# Side-chain replacements in a minibinder against a Sphingomonas DUF2314 protein

The target is a DUF2314 domain-containing protein from Sphingomonas.

Target sequence: MPCLFALALCAMAPVLPAQAKKHDPIVDIAKGKPEMAAAIRKARAGLPGFWQRAAAPGPGESYFLIKFDLVPGEVDEYIWAQVITRAGGATTARLVNRPRAPGYAKGQEVQVTDAQVIDWSYVKDDVRVMGAETTRALLAMVPPAEAAALRRSHGWD

Starting binder: MIRLPPQIDKLPGKTKYTPYEVTPLDEGYTKVLVRKAVLIVNDDDEDDYELEEYKEYIINRLEAIIFIFENGFDLR

The two are predicted to dock like this:
């Protein structure tokens, strides 16, 4: 009797489709929404400028990342990687997240084509994240206090 | 990773990292408070979630940005 389980909240979650528990619920909810599609289009429109900056970083520009479809046509997994080299529209990047797909690891260098890329970011003056349109779109779905803290850490207000 | 540890403590989806306070500080430092929660299942058929630890980091702002990108705020 002393146990107050949020049983209606927690116990029923394992009975829900198990696959929903393995996915990030915010990312799953955001898929297919017009706001996310708009963020991806804006990010892709900005890729030419991002590539110019990554090839010749200006003052205070660092930590150049791309977000991309890790295994196109297979598992829908998007992941961030730090740009290492780029030549002829082909990019070598190092994974900064722990991937879920088998055969990949955090810190691994991978080859990325432009078609796989859905977002980009870099840091200006060590305090402000440039780009990251998909992250901006996801924050609209995060509880307000957490969203505000994350915006502050990215230098977005 | 699907098999259990000692190395397995990082299975995605079973451990949640939740930054819940990210506070810029003076002189380019940032305080980040992170909660890590792990599912604990009791023999009494009662499910518990226990907070493994609070962690407080006082790091520069670039390191905080890197930390947030690397640890996935969407794994909660």
């Amino acid at each position: 009797m002393p146990c107050l389980f949020a049983l209606a909240l927690c116990a029923m979650a394992p009975v829900l489709p198990a696959q929903a528990k393995k996915h990030d619920p915010i990312v799953d909810i955001a898929k297919g929404k017009p706001e996310m599609a708009a963020a991806i289009r804006k990010a892709r429109a900005g890729l030419p400028g991002f590539w110019q900056r990554a090839a010749a970083p200006g003052p205070g520009e660092s930590y150049f990342l791309i977000k991309f479809d890790l295994v196109p046509g297979e598992v829908d997994e998007y992941i961030w990687a730090q740009v290492i080299t780029r030549a002829g529209g082909a990019t070598t990047a190092r994974l900064v997240n722990r991937p879920r797909a088998p055969g990949y690891a955090k810190g691994q260098e991978v080859q990325v084509t432009d078609a796989q890329v859905i977002d980009w970011s870099y840091v200006k003056d060590d305090v402000r994240v440039m780009g990251a349109e998909t992250t901006r779109a996801l924050l609209a779905m995060v509880p307000p206090a957490e969203a505000a803290a994350l915006r502050r850490s990215h230098g977005w207000d | 990773m699907i098999r259990l540890p000692p190395q397995i403590d990082k299975l995605p989806g079973k451990t949640k990292y939740t930054p819940y306070e990210v506070t810029p500080l003076d002189e380019g430092y940032t305080k980040v408070l992170v909660r890590k929660a792990v599912l604990i299942v009791n023999d009494d058929d009662e499910d518990d979630y226990e907070l493994e630890e609070y962690k407080e980091y006082i790091i520069n702002r670039l390191e905080a940005i890197i930390f947030i990108f690397e640890n996935g705020f969407d794994l909660r």

All structures and outcomes here are computed predictions, and no binding has been measured.

## Asp47 to His, Ile66 to Arg, Glu70 to Asn

The first candidate changes binder Asp47 to His, Ile66 to Arg and Glu70 to Asn, and comes out behind the starting design in the prediction. In the binder's helix, Ile66 originally rests against target Tyr63, while Glu70 forms a salt bridge with target Lys106 and a backbone hydrogen bond with target Asn97. Loop residue Asp47 has no steady contact. The candidate cannot be placed reliably, perhaps because it trades a nonpolar contact and a charge pair for positive charge near a lysine. The starting design remains the current lead.

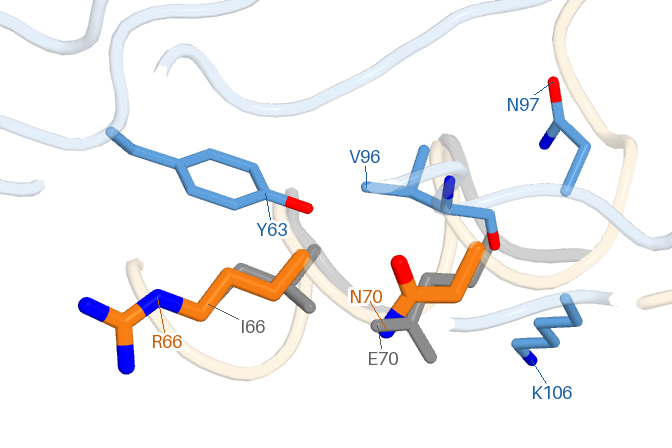
Glu70 to Asn and Ile66 to Arg, with old side chains in gray, new ones in orange, and target Tyr63, Asn97 and Lys106 in blue. Only one of the repeated predictions is pictured each time, with dashes for its possible hydrogen bonds; only those that persist from model to model count as bonds in the text.

## Val22 to Gln

Val22 to Gln is far inferior by the score. In the current lead, this strand valine lies against target Ser153; with glutamine, the binding position becomes uncertain. A compact, branched side chain probably suits the strand and this contact better than a long polar one.

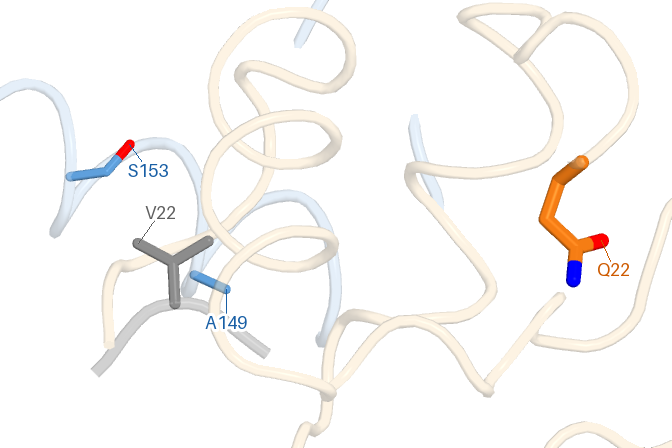
Val22 to Gln, overlaid on the earlier pose, with target Ala149 and Ser153.

## Glu46 to Ile, Leu62 to Tyr, Leu75 to Tyr

Together, Glu46 to Ile, Leu62 to Tyr and Leu75 to Tyr come out far behind. Only helical Leu62 has steady contacts beforehand, touching target Val123 and Asp126 and sharing a backbone hydrogen bond with the latter. No dependable pose emerges afterward. Tyrosine may be too bulky there, although the two loop replacements could also contribute.

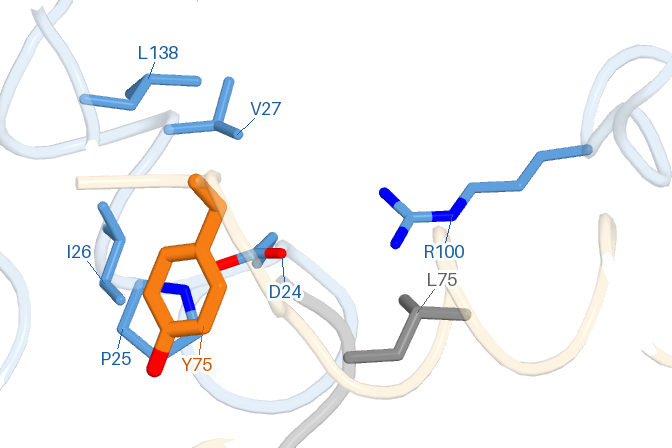
Leu75 to Tyr, overlaid on the earlier pose, with target Ile26, Val27 and Leu138.

## Gly13 to Gln, Glu46 to Leu, Asp74 to His

The candidate with Gly13 to Gln, Glu46 to Leu and Asp74 to His is far inferior to the current lead. Of these loop residues, only Asp74 even grazes the target, at Val27, so the old contacts do not explain why the placement becomes unreliable. Glycine and aspartate often support turns, and loop shape may suffer.

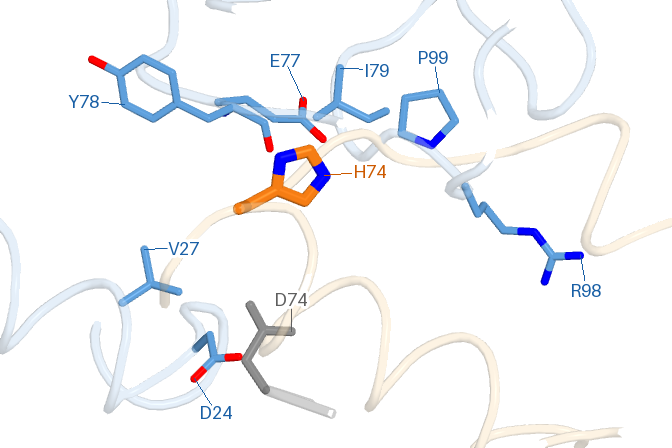
Asp74 to His, overlaid on the earlier pose, with target Val27, Tyr78 and Arg98.

## Lys10 to Glu

Lys10 to Glu comes out about level in the prediction and is not kept. Neither residue engages the target steadily from this strand position. The binder shifts: its Arg76 meets target Asn97, its Glu70 loses the hydrogen bond to that residue, and its Phe73 leaves target Leu139. Either charge appears tolerable.

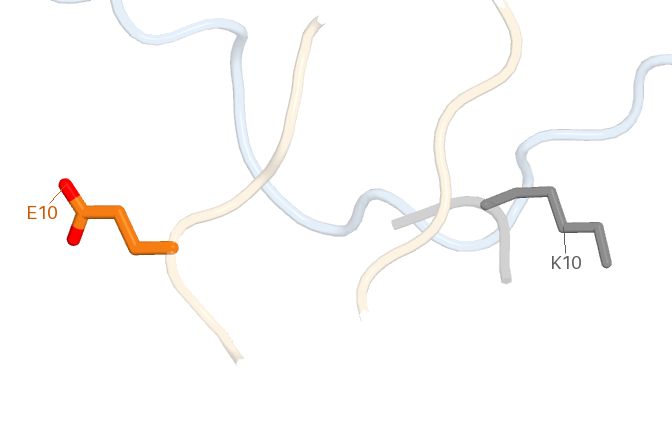
Lys10 to Glu, with the old binder overlaid on the new pose and no target residue near enough to draw.

## Phe73 to Asn

Changing Phe73 to Asn puts the candidate far behind. From a loop just past the binder's helix, the phenylalanine ring reaches target Thr135, Leu139 and Leu150. With asparagine, the prediction settles on no trustworthy arrangement. A small polar amide is presumably a poor cover for this largely hydrophobic patch.

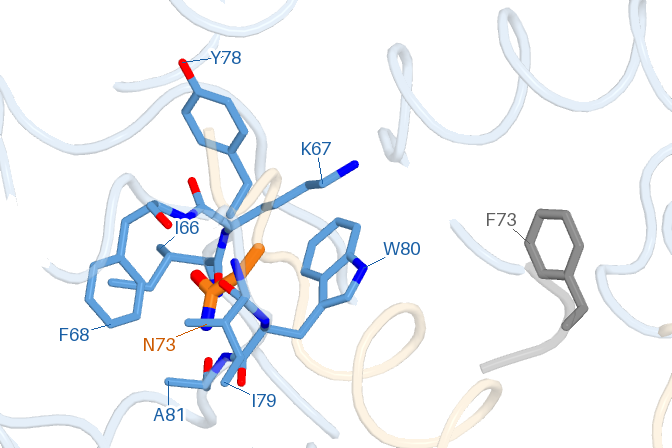
Phe73 to Asn, overlaid on the earlier pose, with target Lys67, Tyr78 and Trp80.

## Phe69 to Leu

By the score, Phe69 to Leu is inferior to the current lead. This helix residue sits among target Tyr63, Leu65, Trp80, Val129 and His154, with its backbone hydrogen-bonded to target Asn97. Leucine preserves the nonpolar character yet leaves the pose in doubt, suggesting that this aromatic-rich pocket also calls for the size and flat face of a ring.

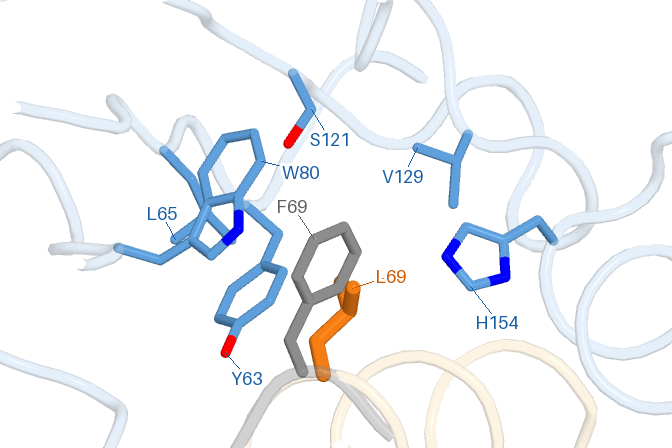
Phe69 to Leu, with target Tyr63, Leu65, Trp80, Val129 and His154.

## Val38 to Ile, Glu46 to Pro, Leu75 to Gln

Val38 to Ile, Glu46 to Pro and Leu75 to Gln jointly come out far behind. Neither the strand valine nor the two loop residues hold the target steadily beforehand, and the new complex is too uncertain to interpret. Contacts offer no explanation; altered binder shape is one possibility.

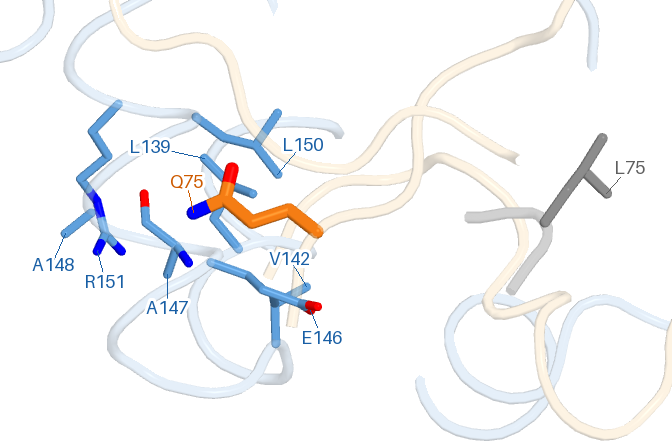
Leu75 to Gln, overlaid on the earlier pose, with target Leu139, Glu146 and Leu150.

## Asp47 to Trp

With Asp47 to Trp, the candidate roughly ties the current lead, which stays in place. The loop aspartate has no lasting contact, and tryptophan only brushes target Ala20 in a shifted pose. A large ring seems to add little where it finds so little surface to cover.

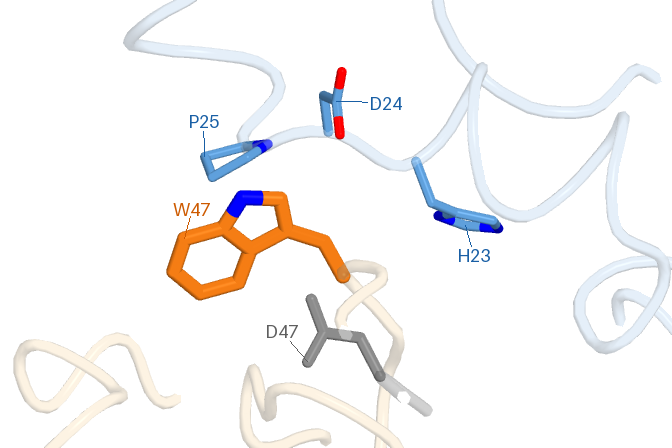
Asp47 to Trp, with the old binder overlaid on the new pose, beside target His23, Asp24 and Pro25.

## Pro19 to Glu

Pro19 to Glu comes out far ahead in the prediction and becomes the current lead. Neither residue has a steady target contact at this stage. The pose shifts, however, so that binder Asp9 forms a salt bridge with target Arg98 and binder Tyr49 meets target Pro17. Position 19 lies in a strand, where proline restricts the backbone and lacks an amide hydrogen for sheet pairing. Removing it plausibly lets the sheet present other residues better.

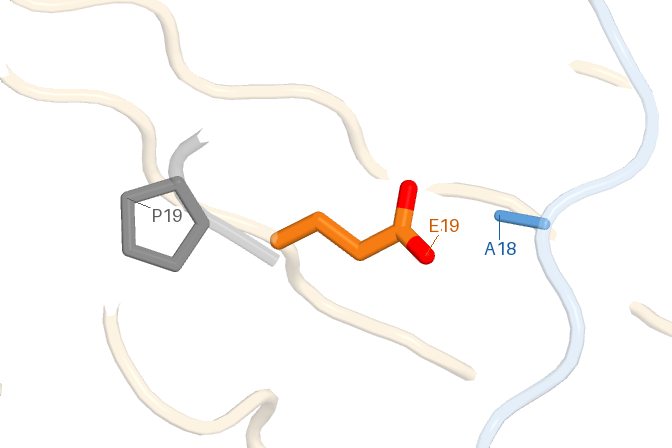
Pro19 to Glu, with the old binder overlaid on the new pose, beside target Ala18.

## Pro5 to Thr, Asp9 to Ser, Glu46 to Phe

Against the new lead, Pro5 to Thr, Asp9 to Ser and Glu46 to Phe are together far inferior. Beforehand, loop residue Pro5 leans on target His23, strand residue Asp9 pairs with target Arg98, and Glu46 has no steady partner. The candidate has no reliable pose. Serine cannot supply the charge pair, a possible cause that the accompanying replacements leave unproven.

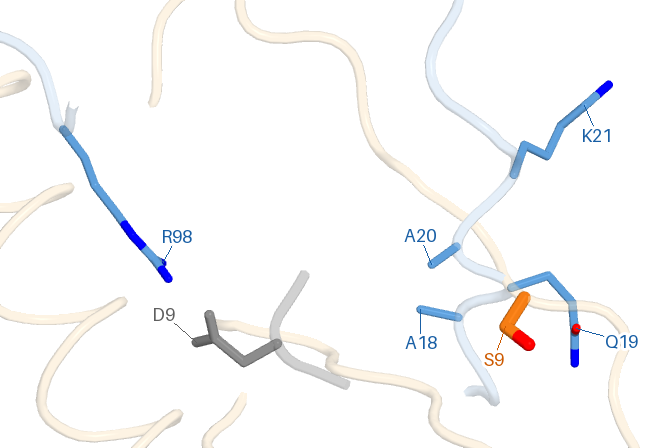
Asp9 to Ser, overlaid on the earlier pose, with target Ala20, Lys21 and Arg98.

## Glu46 to Asp

Glu46 to Asp leaves the score essentially unchanged and is not carried forward. Neither acid contacts the target steadily, although binder Tyr54 gains contact with target Ala11. The loop tolerates a shorter side chain. Whether it needs the charge is unresolved, since the nonpolar replacements here all come with other changes.

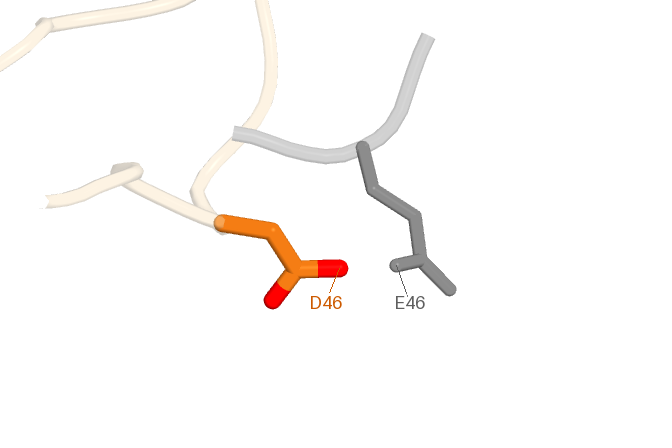
Glu46 to Asp, with the old binder overlaid on the new pose and no target residue within drawing range.

## Leu39 to Val

Leu39 to Val is superior by the score and joins Glu19 in the current lead. This strand position has no steady contact before or after. Elsewhere, binder Tyr17 and Glu19 settle against target Leu16, and binder Tyr49 moves from target Pro17 to target Ala13. Valine favors strand geometry, so the benefit may come through an adjustment of the sheet.

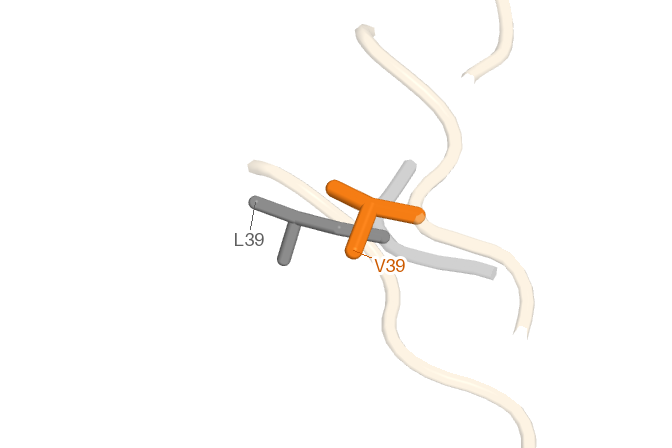
Leu39 to Val, with no target residue close enough to show.

## Lys14 to Gly, Pro24 to Ala, Val32 to Phe

Combining Lys14 to Gly, Pro24 to Ala and Val32 to Phe brings the candidate out ahead, and all three strand replacements enter the current lead. Position 14 has no steady contact either way. Ala24 gives up proline's contacts with target Ala149 and Arg152, while Phe32 reaches target Ser153, which valine does not.

Binder Tyr29 takes over the contacts with target Ala149 and Arg152, and binder Glu27 adds a backbone hydrogen bond to that arginine. Meanwhile, binder Tyr17 and Tyr49 release target Leu16, and Tyr49 also leaves target Ala13. The larger ring and the removal of another strand proline may both help, but their effects cannot be separated.

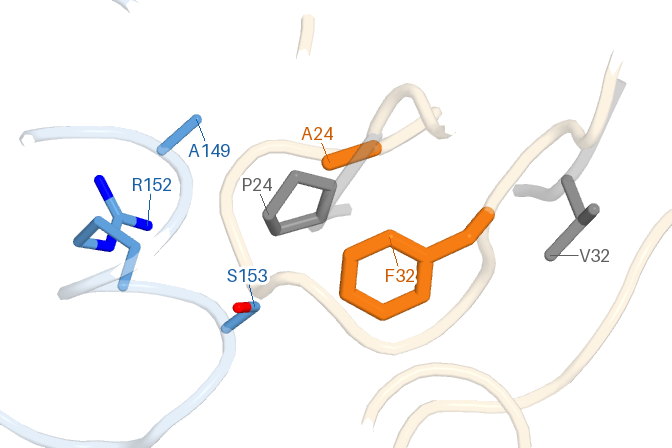
Pro24 to Ala and Val32 to Phe, with target Ala149, Arg152 and Ser153.

## Tyr29 to Phe

Tyr29 to Phe finishes about even with the current lead, so tyrosine stays. From this binder loop, either ring lies against target Ala149, Arg152 and Ser153. The hydroxyl therefore appears dispensable.

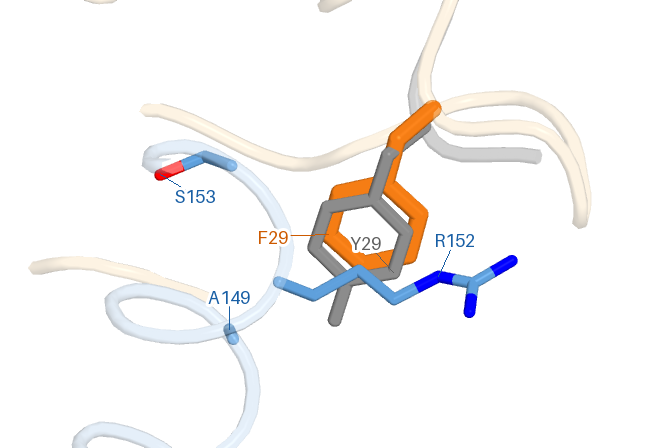
Tyr29 to Phe, with target Ala149, Arg152 and Ser153.

## Tyr29 to Gln, Ile66 to Trp, Phe73 to Val

The prediction puts Tyr29 to Gln, Ile66 to Trp and Phe73 to Val far behind as a group. Gln29 merely skims target Arg152 and Ser153, Trp66 retains the contact with target Tyr63, and Val73 loses the patch of target Thr135, Leu139 and Leu150. As the pose shifts, binder Phe69 leaves target Ser121, and binder Arg76 exchanges its salt bridge with target Glu146 for a position near the like charge of target Arg100. Losing the rings at 29 and 73 is a plausible cause, though neither is isolated here.

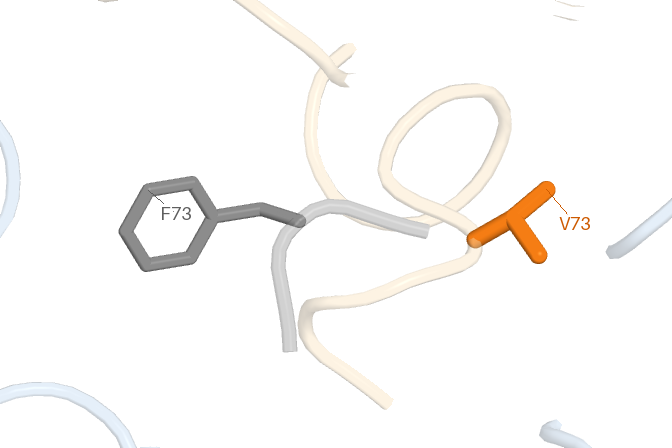
Phe73 to Val, with the old binder overlaid on the new pose and no target residue near enough to draw.

## Met1 to Gln, Phe32 to Lys, Arg76 to Asp

A candidate carrying Met1 to Gln, Phe32 to Lys and Arg76 to Asp is far inferior by the score. In the current lead, Met1 lightly touches target Glu146 and Ala149, Phe32 covers target Ser153, and terminal Arg76 pairs with target Glu146. The new placement is uncertain. Aspartate could repel that glutamate, and lysine is probably a poor substitute for the ring.

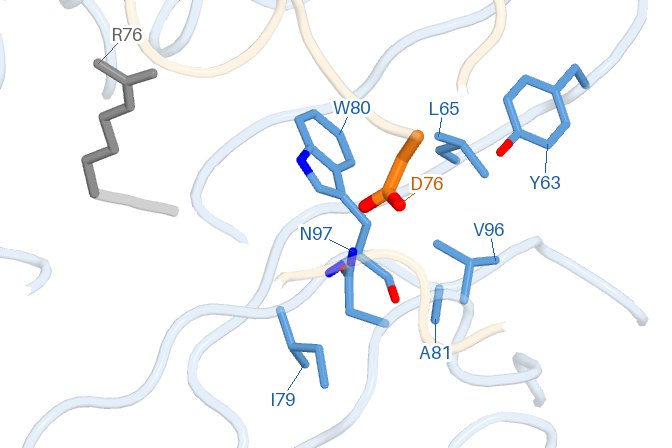
Arg76 to Asp, overlaid on the earlier pose, with target Tyr63, Trp80 and Asn97.

## Glu19 to Pro, Phe32 to Val, Val39 to Leu

Glu19 to Pro, Phe32 to Val and Val39 to Leu restore three starting residues and come out far behind. In the current lead, Glu19 now touches and hydrogen-bonds to target His23 and Ala20, the latter through the alanine's backbone. Val39 also meets target Ala20, and Phe32 meets target Ser153. All these contacts vanish in a different pose, consistent with undoing earlier gains.

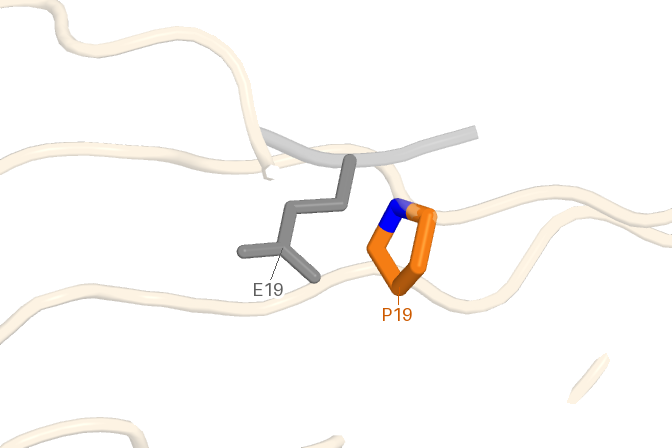
Glu19 to Pro, with the old binder overlaid on the new pose and no target residue in drawing range.

## Phe32 to Val, Arg35 to Lys, Val39 to Leu

With Phe32 to Val, Arg35 to Lys and Val39 to Leu, all on one strand, the candidate is far inferior to the current lead. Val32 loses target Ser153, Lys35 lacks arginine's faint contact with target Leu16, and Leu39 leaves target Ala20 and only grazes target Leu16. Binder Arg3 and Glu27 lose backbone hydrogen bonds to target Glu146 and Arg152, respectively, and binder Tyr29 parts from target Ala149. Retaining Glu19 is apparently not enough to offset these changes.

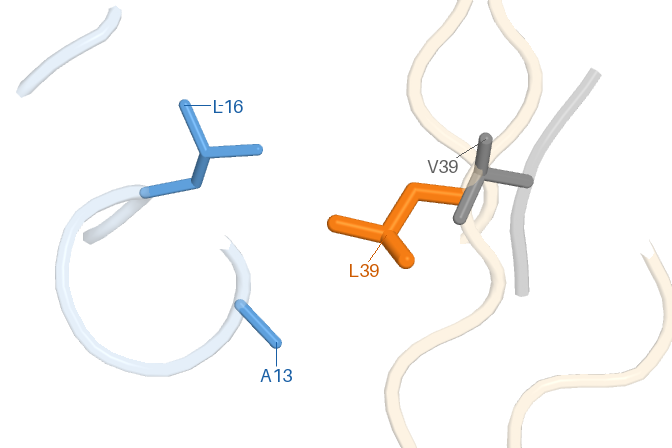
Val39 to Leu, with the old binder overlaid on the new pose, beside target Ala13 and Leu16.

## The resulting design

The best design overall carries Lys14 to Gly, Pro19 to Glu, Pro24 to Ala, Val32 to Phe and Leu39 to Val. It comes out far ahead of the start, with a confidently predicted interface.

Final binder: MIRLPPQIDKLPGGTKYTEYEVTALDEGYTKFLVRKAVVIVNDDDEDDYELEEYKEYIINRLEAIIFIFENGFDLR

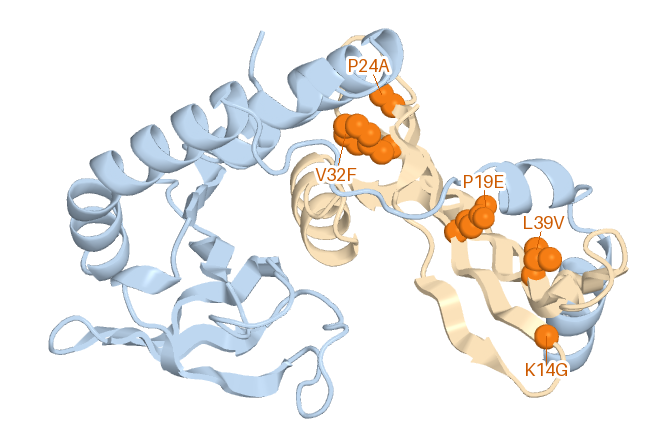
The final complex, with the target in pale blue, the binder in pale orange and side chains that differ from the start as orange spheres.

## What the predictions favor

The predictions favor a hydrophobic helix face with two aromatic anchors: binder Phe69 in the pocket around target Tyr63, Leu65 and Trp80, and binder Phe73, just beyond the helix, on target Leu139 and Leu150. Single replacements support both. Binder Leu62, Ile65, Ile66 and Ile68 complete this nonpolar surface.

In the binder's sheet, they favor glutamate over proline at 19 and valine over leucine at 39, both ultimately facing target Ala20. Rings at binder positions 29 and 32 appear to suit the surface around target Ser153. Tyrosine or phenylalanine serves at 29, though the case for needing either ring rests on combined replacements.

The modelled salt bridges join binder Asp9, Glu46, Glu70 and Arg76 to target Arg98, Lys21, Lys106 and Glu146, respectively. Preserving these charges looks prudent, although none is removed on its own. Reversing the charge at binder position 10 or adding bulk at 47 brings no predicted gain. The binder changes that the predictions most clearly disfavor are smaller, nonaromatic residues at 69 and 73, glutamine in place of Val22, and proline in the strand at 19.